Interviewer: The target is the MGS-like domain of ADE16, a bifunctional purine biosynthesis protein from Cryptococcus neoformans var. grubii.

Its sequence: MSSEAPIALLSVYDKTGLLPFAKSLKELGFRLLGSGGTAKMIREAGMEIEDVSNITKAPEMLGGRVKTLHPAVHGGILSRDIPSDLADLATNKISPITLVVCNLYPFVLQTAKPDCTLAGAIEEIDIGGVTLLRAAAKNHGRVSIIS

The starting minibinder, 94 residues long: MELTVTKDGKTYTVKIYEITAEDDEDFAEYAAEAEEYGHKAYRAELYDENGNLLEPEPIGERFMAHLRRVGKESPEKVFNFLKGLSEFRRREFQ

What is the site like?

Designer: It spans helices, strands and loops. The target's Phe21, Leu28, Phe30 and Ile146 offer hydrophobic surface, while Asp81, His140 and Ser144 offer polar groups. Every structure and binding outcome here is a computed prediction, not a measurement.

Interviewer: The first trial puts glutamate in place of the binder's Asp26. What happens?

Designer: Predicted binding is about the same, so the start remains the working design. Neither acid makes steady contact with the target from this spot in the first helix.

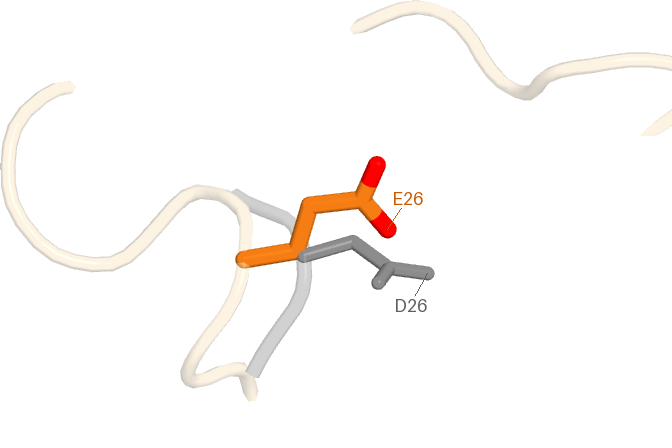
Glutamate (orange) in place of Asp26 (gray), with no target residue, blue in other close-ups, near enough to draw. The close-ups each come from a single predicted structure, whose polar contacts are dashed; only those that persist from model to model count as bonds in the text.

Interviewer: What about leucine in place of Glu57, valine in place of Ile59 and isoleucine in place of Glu87?

Designer: The modelled interface improves, and this becomes the working design. On the binder's fourth strand, Leu57 grazes the target's Ile145 and Ile146, where glutamate had no steady contact. Val59 brushes target Ser144 as isoleucine did, and position 87, in the third helix, has no lasting partner. Leucine may suit those greasy neighbours better than a charge, but no mutation can be credited alone.

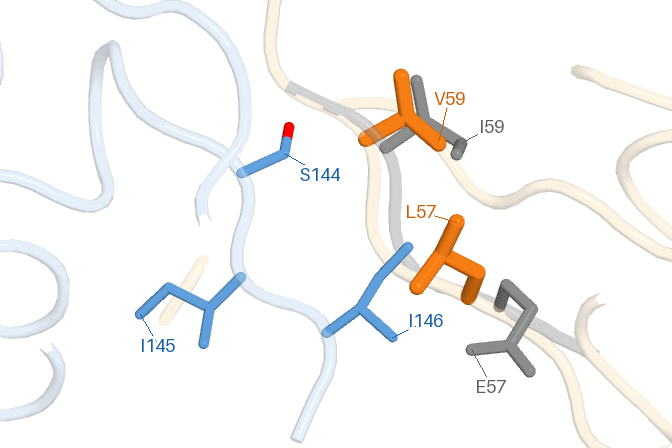
Leucine in place of Glu57 and valine in place of Ile59, beside target Ser144, Ile145 and Ile146.

Interviewer: Next come tyrosine in place of His39, methionine in place of Phe63 and alanine in place of Phe88.

Designer: They are predicted to impair binding and are dropped. In the third helix, Phe88 lay against the target's Val12, Gly17, Leu18, Phe21, Val101 and Ile146; alanine reaches only Ile146. Met63, in the second helix, loses target Leu28, and the binder shifts. Tyr39, in a loop, adds hydrogen bonds to target Asn139 and Arg142, but the lost hydrophobic packing probably outweighs them.

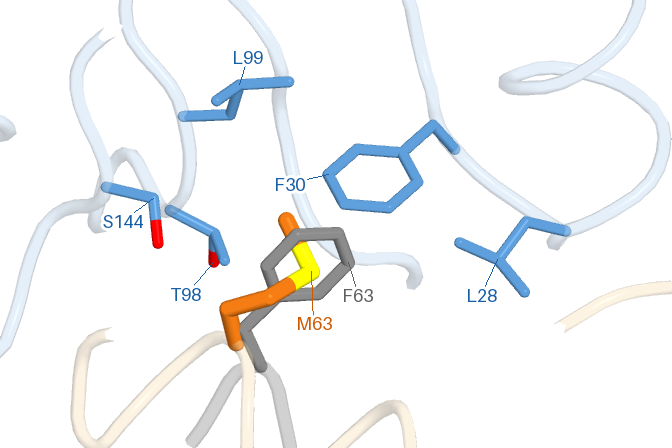
Methionine in place of Phe63, with target Leu28, Phe30, Thr98, Leu99 and Ser144.

Interviewer: And histidine in place of each of Tyr30, Val59 and Phe63?

Designer: The modelled interface deteriorates, so the working design stands. His30 still meets target His140, and His59 only skims Ser144. His63 hydrogen-bonds to that serine but gives up target Leu28. A polar ring may suit this hydrophobic patch poorly, though the mutations are not separated.

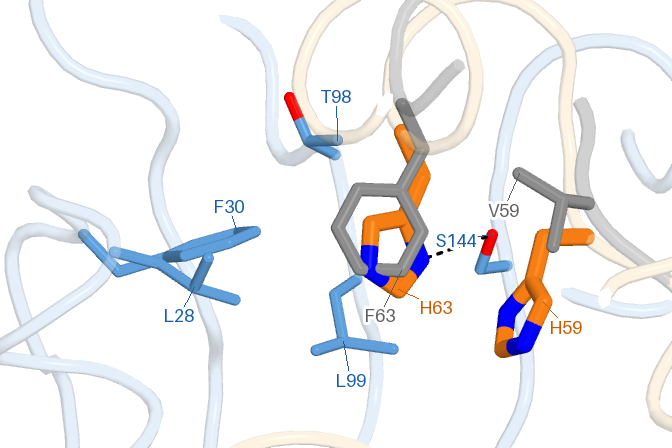
Histidine in place of Phe63 and Val59, near target Leu28, Phe30, Leu99 and Ser144.

Interviewer: How does glutamate in place of Asp26 fare on the current working design?

Designer: Again predicted binding hardly moves, and aspartate stays. Hydrogen bonds come and go elsewhere, but this position still has no steady partner.

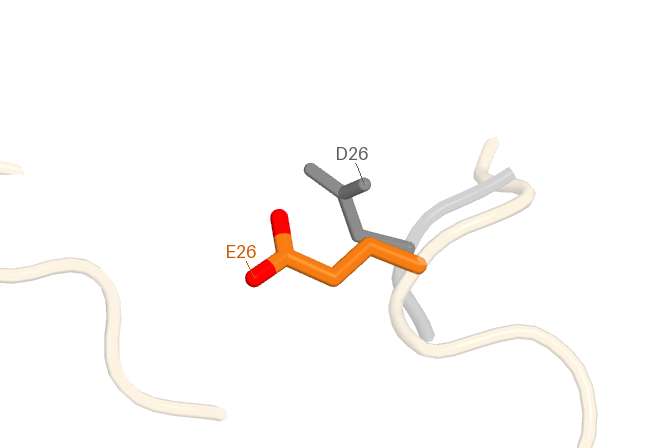
Glutamate in place of Asp26, with no target residue close enough to show.

Interviewer: Now aspartate in place of Tyr37, asparagine in place of Arg62 and isoleucine in place of Phe93?

Designer: The modelled interface holds level, and none is kept. Tyr37's contact with target Arg80 goes, as do Phe93's with target Leu109 and Arg62's salt bridge to target Asp81. However, asparagine also removes a positive charge beside the target's Arg142, which may offset the losses.

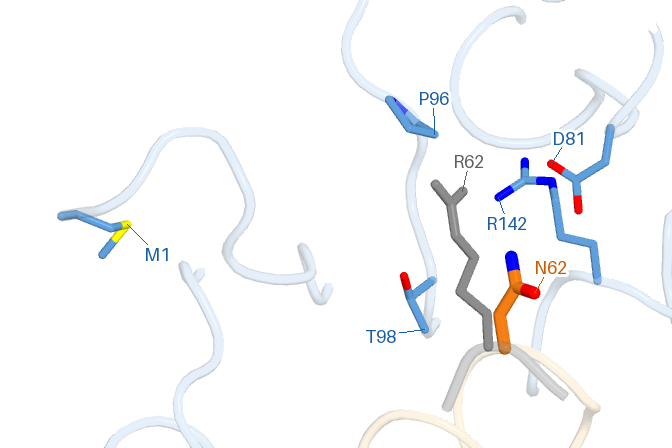
Asparagine in place of Arg62, with target residues including Asp81 and Arg142.

Interviewer: What does histidine in place of Leu85 do?

Designer: It leaves predicted binding much as it was, so leucine remains. From the third helix, either side chain rests against the target's Phe21 and Ile146, suggesting that a small ring can cover the same surface.

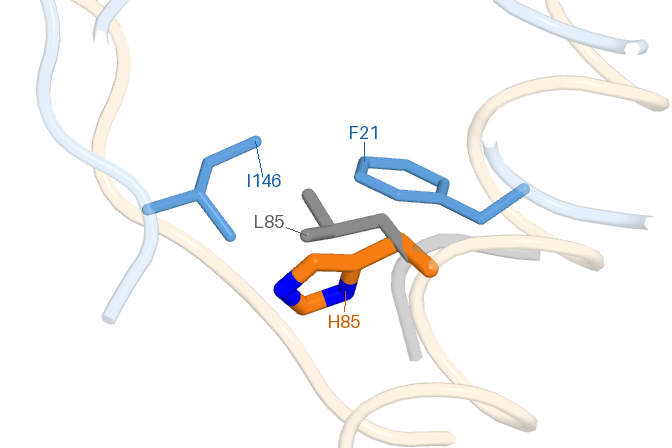
Histidine in place of Leu85, beside target Phe21 and Ile146.

Interviewer: And phenylalanine in place of Leu82, in the same helix?

Designer: That is predicted to improve binding slightly, and it is carried forward. Neither residue touches the target consistently, so the contacts don't explain the gain.

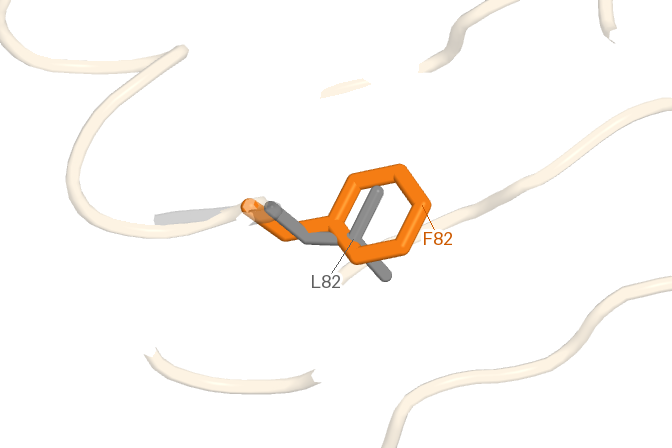
Phenylalanine in place of Leu82, with no target residue within drawing range.

Interviewer: Then lysine in place of both Arg68 and Arg69, with glycine in place of Arg90?

Designer: The modelled interface improves a little, and all three join the working design. Positions 68 and 69, in the second helix, engage the target neither before nor after. Glycine removes the contact that Arg90 made from its loop with target Thr16. Nothing there accounts for the benefit.

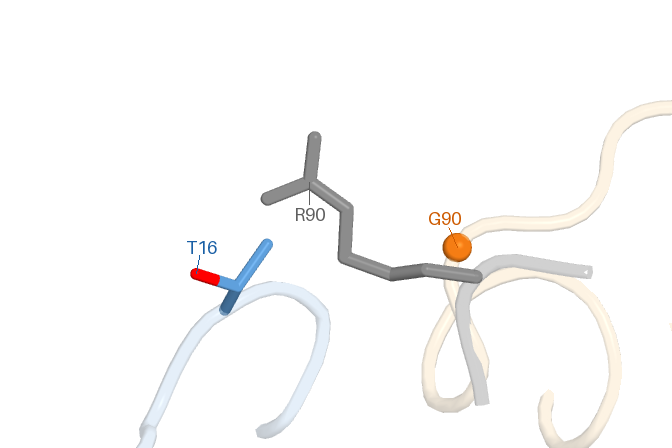
Glycine in place of Arg90, near target Thr16.

Interviewer: What about serine in place of Tyr30, threonine in place of Glu61 and phenylalanine in place of Gly84?

Designer: Binding is predicted to improve, and the set is kept. Gly84, in the third helix, scarcely reached the target's Pro20, Phe21 and Ser24, whereas phenylalanine lies against them. Ser30 still touches target His140, and Thr61 preserves a backbone hydrogen bond with target Gly141. Filling the space at 84 is a plausible cause, as is replacing a helix-weakening glycine, but this trial doesn't isolate that mutation.

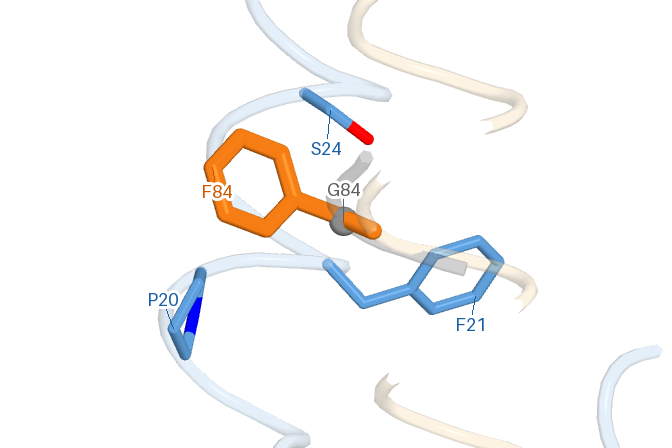
Phenylalanine in place of Gly84, with target Pro20, Phe21 and Ser24.

Interviewer: Suppose tyrosine goes back in place of Ser30?

Designer: The prediction is essentially unchanged, and serine stays. Both contact target His140 from the first helix. The ring seems dispensable, which points to position 61 or 84 for the previous gain.

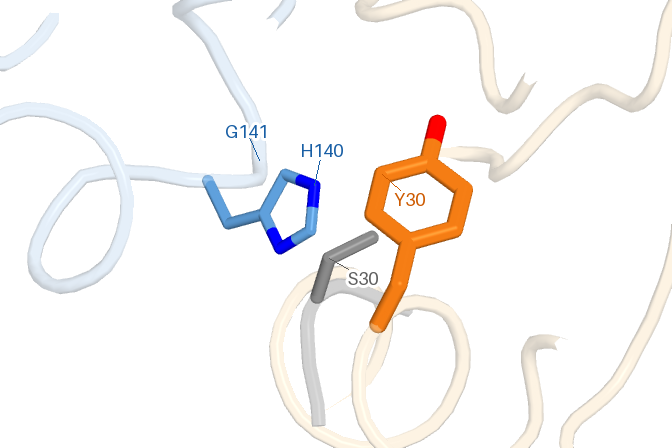
Tyrosine in place of Ser30, beside target His140 and Gly141.

Interviewer: And tryptophan in place of Phe84?

Designer: With it the modelled interface improves slightly, so it enters the working design. It meets the same target residues, Pro20, Phe21 and Ser24, perhaps with a subtly different fit. Elsewhere, the binder's Asn80 gains a hydrogen bond to target Glu27, while its Leu67 loses touch with target Leu28.

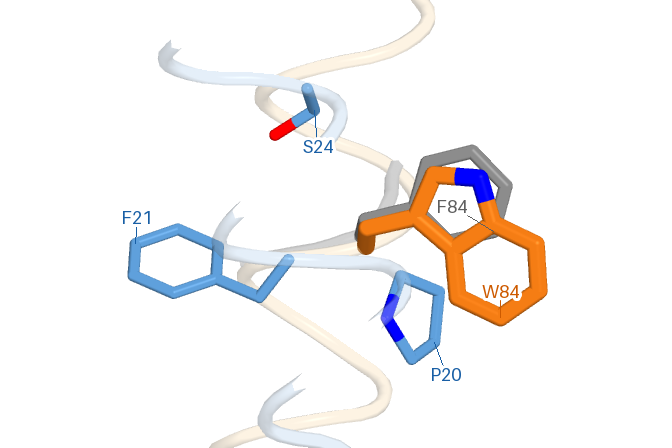
Tryptophan in place of Phe84, with target Pro20, Phe21 and Ser24.

Interviewer: Next are glutamine in place of Phe27, threonine in place of Pro58 and glutamate in place of Trp84.

Designer: Together they are predicted to improve binding, and they are adopted. Positions 27 and 58 lose only glancing contacts, including those with target His140. Glu84 still sits against the target's Pro20, Phe21 and Ser24, probably using its hydrocarbon stem, so an aromatic ring appears unnecessary there. The contacts don't reveal which mutation helps, or why.

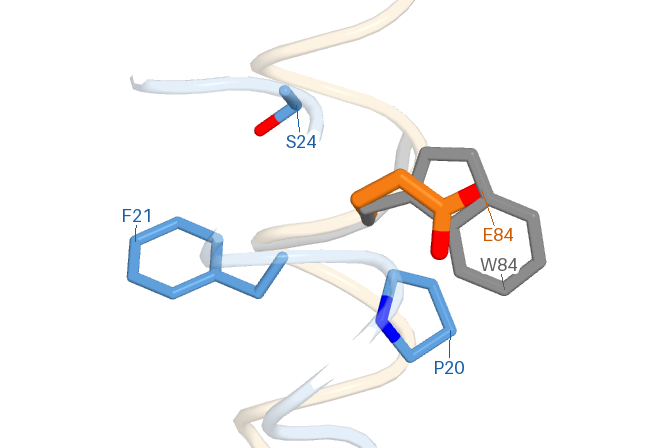
Glutamate in place of Trp84, with target Pro20, Phe21 and Ser24.

Interviewer: What follows from methionine in place of Phe63, phenylalanine in place of Leu85 and alanine in place of Phe88?

Designer: The modelled interface deteriorates sharply, and the working design is retained. The binder can't be placed reliably, so its new contacts are unknown. Before, Phe63 covered the target's Leu28, Phe30, Leu99 and Ser144, while Leu85 and Phe88 both met target Phe21. Disturbing both hydrophobic patches at once may leave too little to hold it.

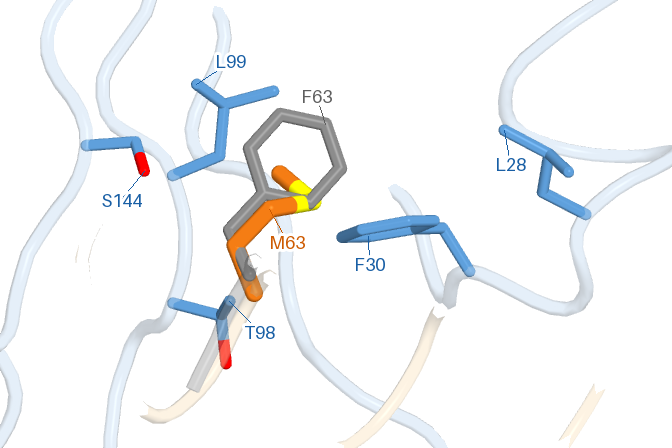
Methionine in place of Phe63, shown with target Leu28, Phe30, Leu99 and Ser144.

Interviewer: How about tyrosine in place of Leu85, on its own?

Designer: It is predicted to impair binding severely and is discarded. Tyrosine still touches the target's Phe21 and Ile146, but the binder's Phe63 loses target Leu99 and Ser144. Since histidine was tolerated earlier, bulk is a likelier problem than polarity: the longer side chain may nudge the helices out of position.

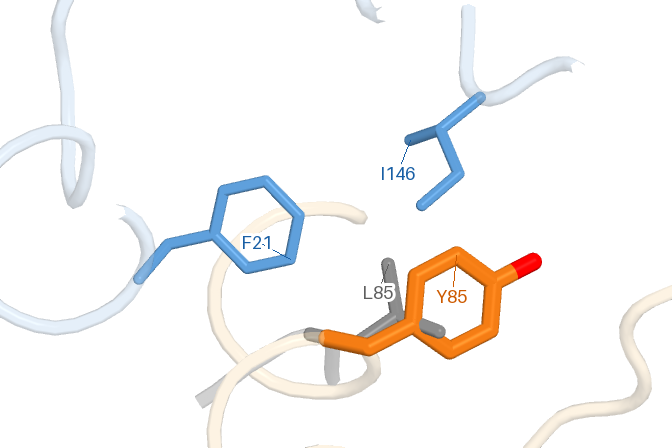
Tyrosine in place of Leu85, beside target Phe21 and Ile146.

Interviewer: And glycine in place of His39, with phenylalanine in place of both His66 and Leu85?

Designer: Here the modelled interface deteriorates greatly, so none is adopted. Gly39 keeps only a faint contact with target Gly141. Phe66, in the second helix, touches more of the target but cannot make histidine's hydrogen bond to the backbone of target Leu28. Phe85 keeps leucine's partners, yet the binder's Phe81 loses target Ile146 and its Phe88 loses target Val12. That fits crowding at 85, though the other mutations may contribute.

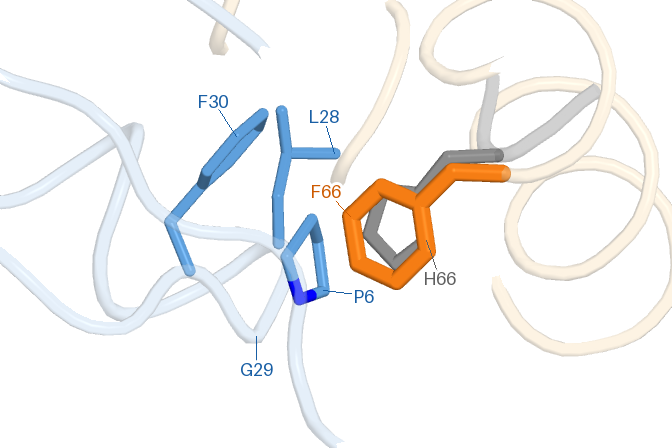
Phenylalanine in place of His66, with target Pro6, Leu28, Gly29 and Phe30.

Interviewer: Which design comes out best overall?

Designer: The working design that took in Gln27, Thr58 and Glu84. It is predicted to bind far better than the start, with a confidently modelled interface.

Its sequence: MELTVTKDGKTYTVKIYEITAEDDEDQAESAAEAEEYGHKAYRAELYDENGNLLEPLTVGTRFMAHLKKVGKESPEKVFNFFKELSIFRGREFQ

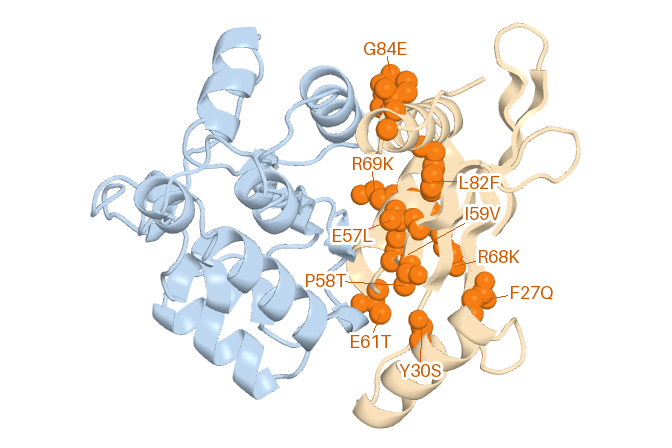
The final complex, with the target pale blue, the binder pale orange and side chains that differ from the start as orange spheres.

Interviewer: So what does this target want from a binder?

Designer: The predictions favor hydrophobic side chains on the binder's second and third helices: Phe63 against target Leu28, Phe30 and Leu99, and Phe81, Leu85 and Phe88 around target Phe21. Position 84 seems to want a side chain that reaches target Pro20 and Ser24, not necessarily an aromatic one.

Polar links complete the modelled interface. The backbones of the binder's Gly60 and Thr61 hydrogen-bond to target Ser144 and Gly141, and its His66 to the backbone of target Leu28. Its Arg62 pairs with target Asp81 but looks replaceable.

The predictions argue against tyrosine, and probably phenylalanine, at 85. They also disfavor shrinking Phe88 or replacing Phe63 with methionine or histidine, though that evidence comes only from combined mutations.